The binder covers a mostly β-strand surface of a DUF2917 domain-containing protein from Jeongeupia, where aromatic and leucine side chains form a hydrophobic patch with charged residues around it.

Target: MLGELEHRRLVRGEVIRIHVSALTITSGFVWVTDDRGRDLLLTTGDRLPGGEWLVEALLPSRIHWTPRGWRVALRQALNRLRRPAAAGRWVIR

Starting design, a 93-residue minibinder: EEEEEEEGLAAARARARADLAAVRELLRARPRRLALRRGRSRREERAEEELFEIAPRLFRLLRSNRASERELKELVRAMDRALDRFRRRRRRQ

Here is the predicted structure of the unmutated complex.
Amino acid sequence: MLGELEHRRLVRGEVIRIHVSALTITSGFVWVTDDRGRDLLLTTGDRLPGGEWLVEALLPSRIHWTPRGWRVALRQALNRLRRPAAAGRWVIR
Amino acid sequence: EEEEEEEGLAAARARARADLAAVRELLRARPRRLALRRGRSRREERAEEELFEIAPRLFRLLRSNRASERELKELVRAMDRALDRFRRRRRRQ
Repeated sequence: MLGELEHRRLVRGEVIRIHVSALTITSGFVWVTDDRGRDLLLTTGDRLPGGEWLVEALLPSRIHWTPRGWRVALRQALNRLRRPAAAGRWVIR
Repeated sequence: EEEEEEEGLAAARARARADLAAVRELLRARPRRLALRRGRSRREERAEEELFEIAPRLFRLLRSNRASERELKELVRAMDRALDRFRRRRRRQ
């Protein structure tokens, strides 16, 4: 399930959509967008927190990430929309 | 003299930020399916690639607290020229 680092070389102009717990740009230049219309320009050494990202390579690039399972993503989405009365305590930690 | 240097550095940083914002606007305006882009000239492709090669260098300099005014101005001038070449190539298309 978890523990394996994925890596990928992207050619210029290539677009991928990935679900990650962490993403790092090891070389190149990429344009990253999320579902809320936020966008970022990233280069060597830049990191992103977990999420669903659309990644476009503006130059040939290498990226590494830790995949995020769909169940974790679903739970986080449900926690944003609906929460049991006790859920707030453990969300802090 | 020190006040003049601080003003010059701040102005160069502001120009650099404006140039990077222009790159973001160019990205937002073009279709993501550009790798298969019909009708794009070789000159337009080279101009775009040059722009994307300069942008990450400028981005890294902006994040550095040690960037000199001269170094920033040199990259801003290079970026300005690259943006101008790219816009000229696109207008003819």

The target's patch comprises Phe29, Trp31, Leu41, Leu58 and Leu59, bordered by Arg12, Asp39, Thr43, Asp46 and Glu56. The binder meets it with two helices and their connecting loop. All structures and outcomes here are computed rather than measured, reflecting how a model judges each variant's interface. Each trial changes the template, meaning the best binder design so far.

## Trial 1: R24Y/E49D

Binder Arg24, in helix 1, forms a salt bridge and a backbone hydrogen bond with target Asp39 and rests against target Leu41. Binder Glu49, in helix 2, touches target Arg12. Predicted binding strength is far lower than for the template. Tyr24 keeps only the Leu41 contact, while Asp49 gains a salt bridge to Arg12, which binder Arg40 now approaches. Losing Asp39 may be the cost, but neither change is isolated.

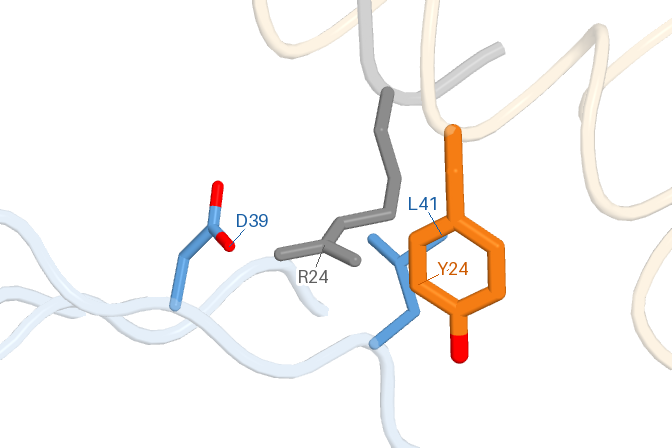
R24Y beside target Asp39 and Leu41, with the old side chain gray, the new one orange and target residues blue. In every panel, a dashed line is a polar contact in that particular model; the text counts only contacts that most of the models share.

## Trial 2: R28M

Binder Arg28, in helix 1, also pairs with target Asp39. In the model, R28M looks like a worse binder than the template. Methionine still touches the aspartate but cannot complement its charge, which probably explains the loss.

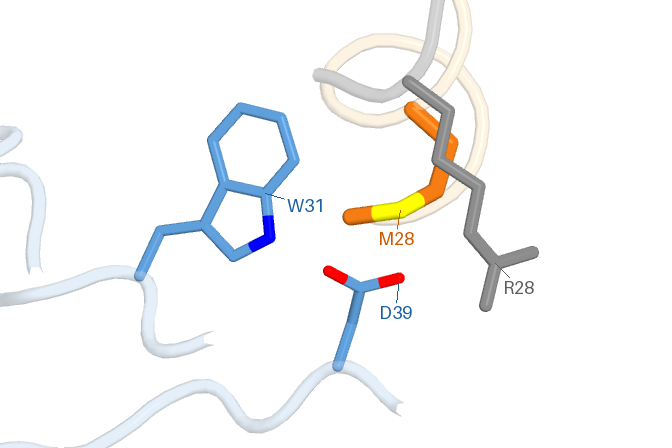
R28M with target Trp31 and Asp39.

## Trial 3: F52W

Binder Phe52, in helix 2, lies against target Phe29, Leu58 and Leu59. The prediction reads as a large loss in affinity. The binder can no longer be placed reliably, suggesting that the larger indole fits this site poorly.

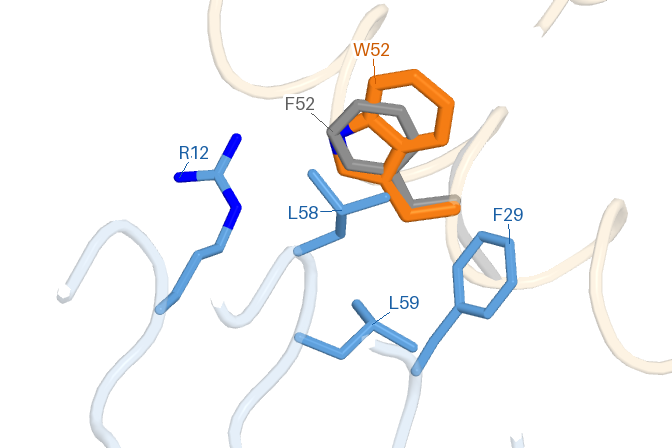
F52W among target Arg12, Phe29, Leu58 and Leu59.

## Trial 4: L27E/R32K

Binder Leu27, in helix 1, contacts target Trp31, Leu41 and Leu58. The binder loop's Arg32 touches target Trp31 and Leu54, hydrogen-bonds to Thr33 and pairs with Glu56. According to the prediction, the variant binds far worse than the template. No dependable pose emerges. A carboxylate on the hydrophobic patch is a plausible cause, though lysine may also fail to replace arginine's contacts.

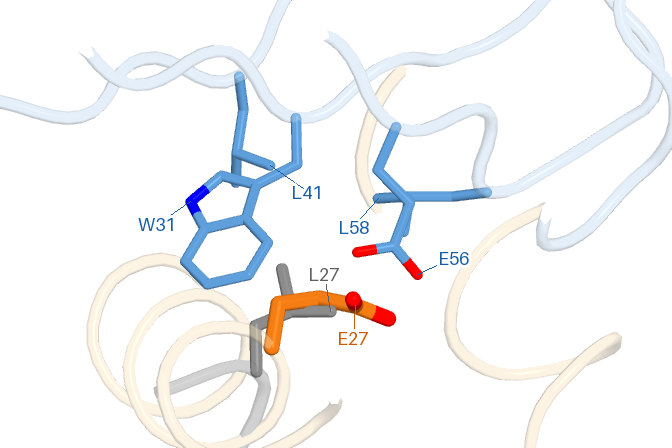
L27E laid onto the earlier design's pose, with target Trp31, Leu41, Glu56 and Leu58.

## Trial 5: P56A/R60E

In binder helix 2, Pro56 touches target Phe29 and Thr43, and binder Arg60 contacts and hydrogen-bonds to that threonine. In a word, predicted binding is better. Ala56 keeps the Phe29 contact and Glu60 the hydrogen bond. Binder Glu45 gains a backbone hydrogen bond with target Arg12 and binder Phe59 reaches Thr43, although binder Phe52 leaves Phe29. Removing proline may regularize the helix, but the credit belongs to the pair. Both changes enter the template.

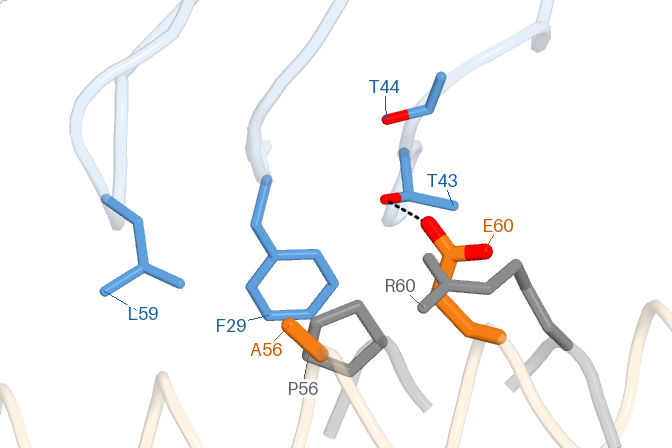
P56A/R60E with target Phe29, Thr43, Thr44 and Leu59.

## Trial 6: R63T

Binder Arg63, in helix 2, pairs with target Asp46 and hydrogen-bonds to the backbone of target Thr44. The computed verdict is that binding worsens. Threonine makes no lasting target contact, presumably because it is short and uncharged.

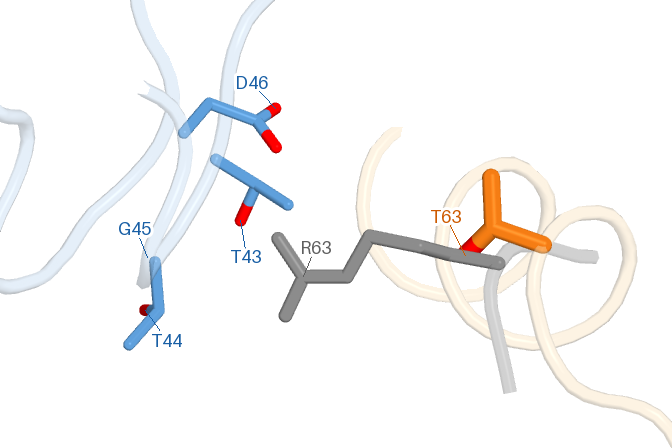
R63T near target Thr43, Thr44, Gly45 and Asp46.

## Trial 7: R24E/F52Y

Binder Arg24 engages target Asp39 and Leu41, while binder Phe52 touches target Leu58 and Leu59. Modelled binding strength seems lower than for the template. Tyr52 keeps both leucines. Glu24 lies against target Trp31 and Leu41 but loses Asp39, and binder Arg32 loses its hydrogen bond to target Thr33. Placing an acid near Asp39 is probably unfavorable, though either change could be responsible.

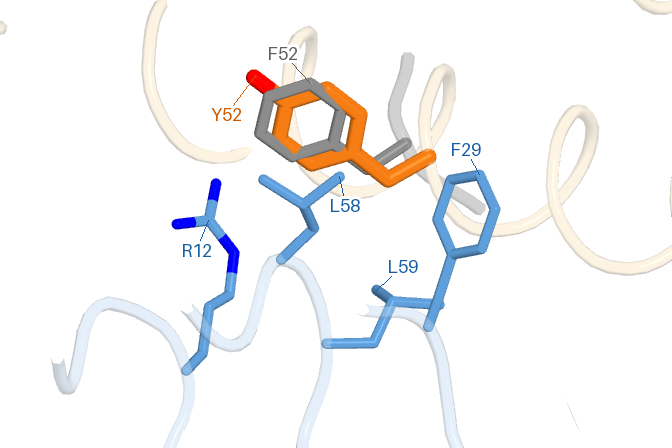
F52Y with target Arg12, Phe29, Leu58 and Leu59.

## Trial 8: F52Y

Binder Phe52, against target Leu58 and Leu59, now changes alone. The modelled variant looks like a worse binder than the template. Tyrosine keeps both leucines and adds target Phe29, so the contacts do not explain the loss. As with tryptophan, extra size and polarity may be unwelcome. This change could account for the previous result without R24E.

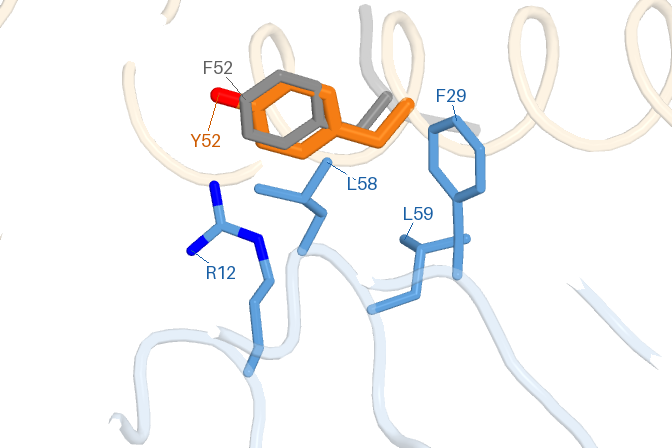
F52Y among target Arg12, Phe29, Leu58 and Leu59.

## Trial 9: L27E/F59N

Binder Leu27 touches target Trp31 and Leu58, and binder Phe59, in helix 2, spans target Phe29, Leu41, Leu42 and Thr43. A large loss in affinity is expected. The model settles on no clear placement. Both changes make hydrophobic contacts polar, and L27E is again suspect, though not tested alone.

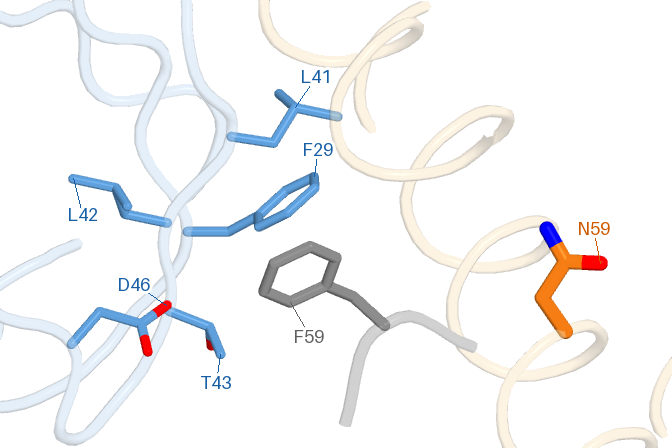
F59N laid onto the earlier design's pose, with target Phe29, Leu41, Leu42, Thr43 and Asp46.

## Trial 10: A56Y/R63L

Binder Ala56 touches target Phe29, and binder Arg63 holds target Thr44 and Asp46. The variant is predicted to bind far worse than the template. Tyr56 reaches target Gly28, Phe29 and Leu59, but Leu63 only grazes target Thr43, and binder Arg24 loses its salt bridge to target Asp39. Lost charge pairs and added bulk may both contribute.

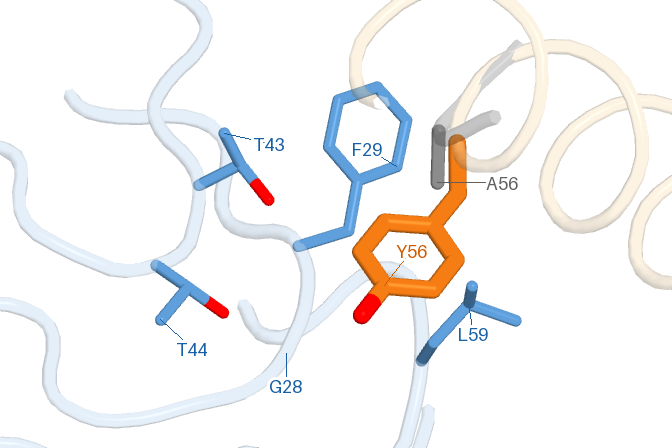
A56Y with target Gly28, Phe29, Thr43, Thr44 and Leu59.

## Trial 11: A55Y

Binder Ala55, in helix 2, sits against target Phe29. In short, predicted binding is much worse. Tyrosine touches target Phe29 and Leu41, while binder Phe59 loses both and binder Arg24 loses its salt bridge. Despite some new contacts elsewhere, the ring probably crowds a close fit.

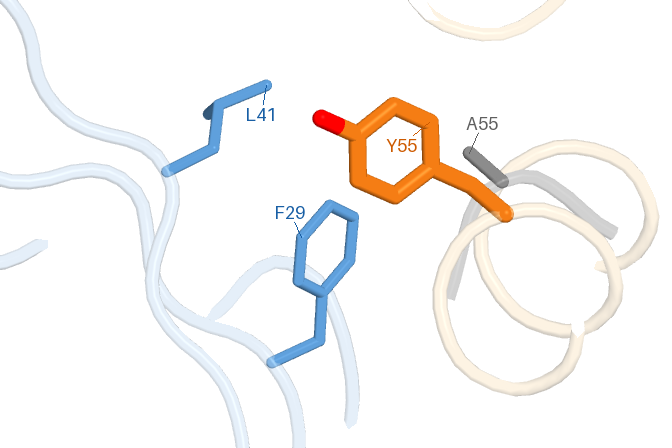
A55Y beside target Phe29 and Leu41.

## Trial 12: A55K

Binder Ala55, facing target Phe29, becomes lysine. The model's verdict is sharply worsened binding. The pose becomes uncertain, consistent with little room for a long side chain, particularly a charged one.

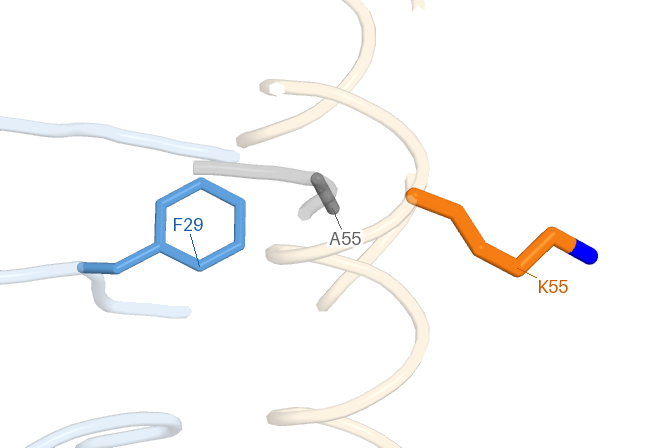
A55K laid onto the earlier design's pose, beside target Phe29.

## Trial 13: L27I/R40Y

Binder Leu27 contacts target Trp31 and Leu58, while the binder loop's Arg40 lies near the like charge of target Arg12. Predicted binding strength seems level with the template. Ile27 keeps both contacts and adds target Leu41, and Tyr40 has no stable partner. Isoleucine appears tolerated, and removing the repulsion brings no evident benefit, unless the effects cancel. Neither change is kept.

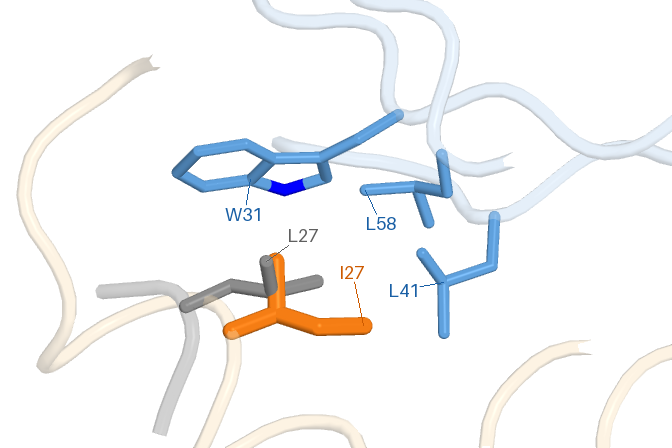
L27I with target Trp31, Leu41 and Leu58.

## Trial 14: E53D/A55V

Binder Glu53, in helix 2, touches target Leu59, and binder Ala55 touches target Phe29. The computed variant looks like a far worse binder than the template. Both contacts persist and so offer no explanation. Valine may be too bulky here, and both new residues favor helices less than those they replace.

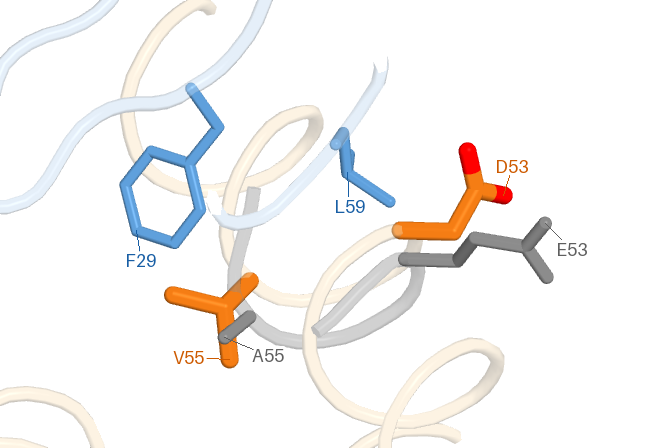
E53D/A55V beside target Phe29 and Leu59.

## Trial 15: L27M

Binder Leu27 rests on target Trp31 and Leu58. The prediction points to a loss in affinity. Methionine has the same partners, leaving the cause unclear, though its flexible chain may fit less snugly than branched leucine or isoleucine.

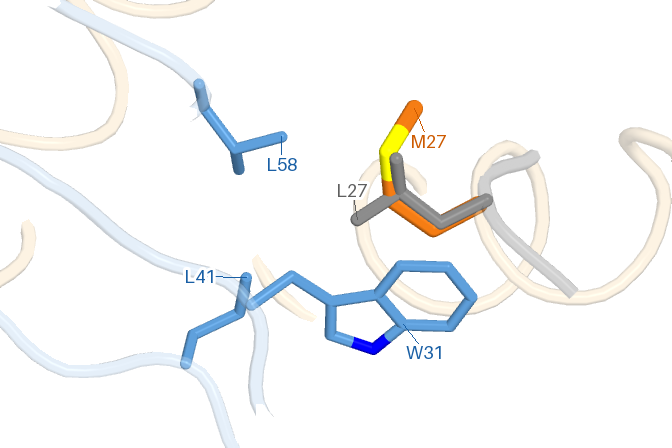
L27M with target Trp31, Leu41 and Leu58.

## Trial 16: F59V

Binder Phe59 covers target Phe29, Leu41, Leu42 and Thr43. According to the prediction, F59V binds better than the template. Valine retains only Thr43, but binder Val23 now meets Leu41 and binder Phe52 regains Phe29. The smaller side chain may let both helices settle closer. F59V joins the template.

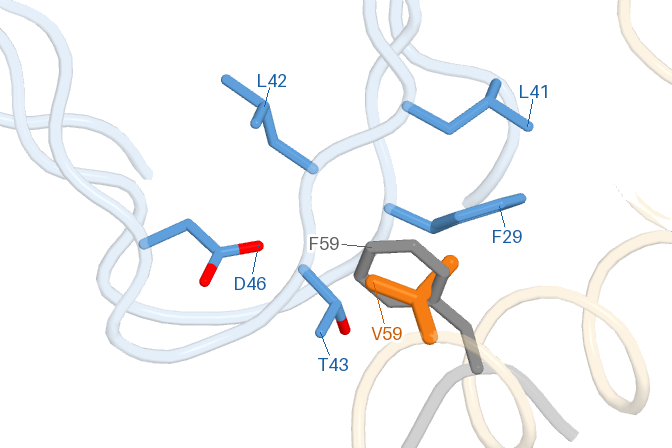
F59V with target Phe29, Leu41, Leu42, Thr43 and Asp46.

## Trial 17: P31R

Pro31, in the binder's loop, has no consistent target contact. The computed verdict is that binding worsens greatly. Arginine touches target Trp31, hydrogen-bonds to target Thr33 and pairs with target Glu56, gains that do not explain the result. Proline's rigidity may hold the loop in a useful shape.

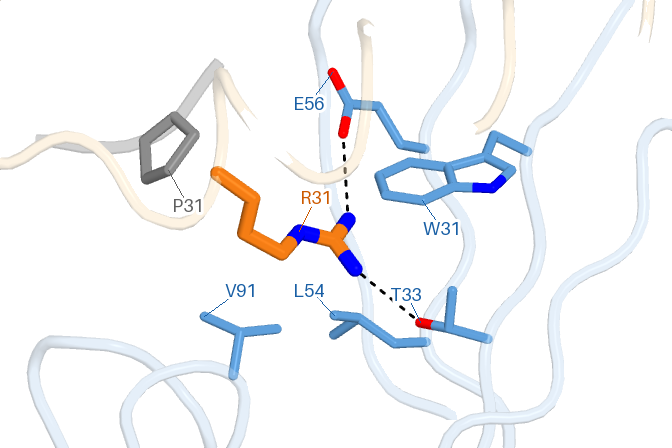
P31R with target Trp31, Thr33, Leu54, Glu56 and Val91.

## What the target wants

The best design carries P56A/F59V/R60E. It is predicted to bind far better than the start, with a confidently modelled interface.

Final sequence: EEEEEEEGLAAARARARADLAAVRELLRARPRRLALRRGRSRREERAEEELFEIAARLVELLRSNRASERELKELVRAMDRALDRFRRRRRRQ

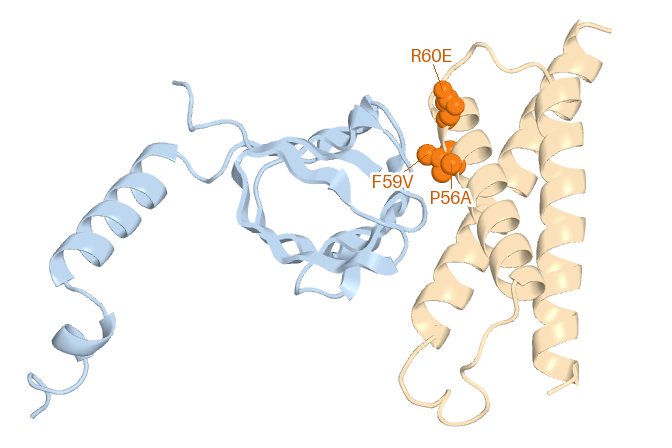
The final complex, with the target pale blue, the binder pale orange and the side chains of P56A/F59V/R60E as orange spheres.

The predictions favor closely fitted hydrophobic side chains over added bulk. Binder position 27 suits leucine, or apparently isoleucine, against target Trp31 and Leu58. Position 52 prefers phenylalanine to tyrosine or tryptophan against target Phe29, Leu58 and Leu59. Alanines at binder positions 55 and 56 suit target Phe29, although Ala56 is supported only together with binder Glu60. Valine outperforms phenylalanine at position 59, beside target Thr43.

Around the patch, the predictions favor complementary charges. Binder Arg24 and Arg28 meet target Asp39, and binder Arg63 meets target Asp46, with single changes supporting Arg28 and Arg63. Binder Arg30 and Glu48 pair with target Glu56 and Arg12 respectively, but are untested. The predictions argue against enlarging position 55, replacing the binder's Pro31 and, less certainly, putting polar groups on the patch. Extra contacts alone are a poor guide to predicted binding here.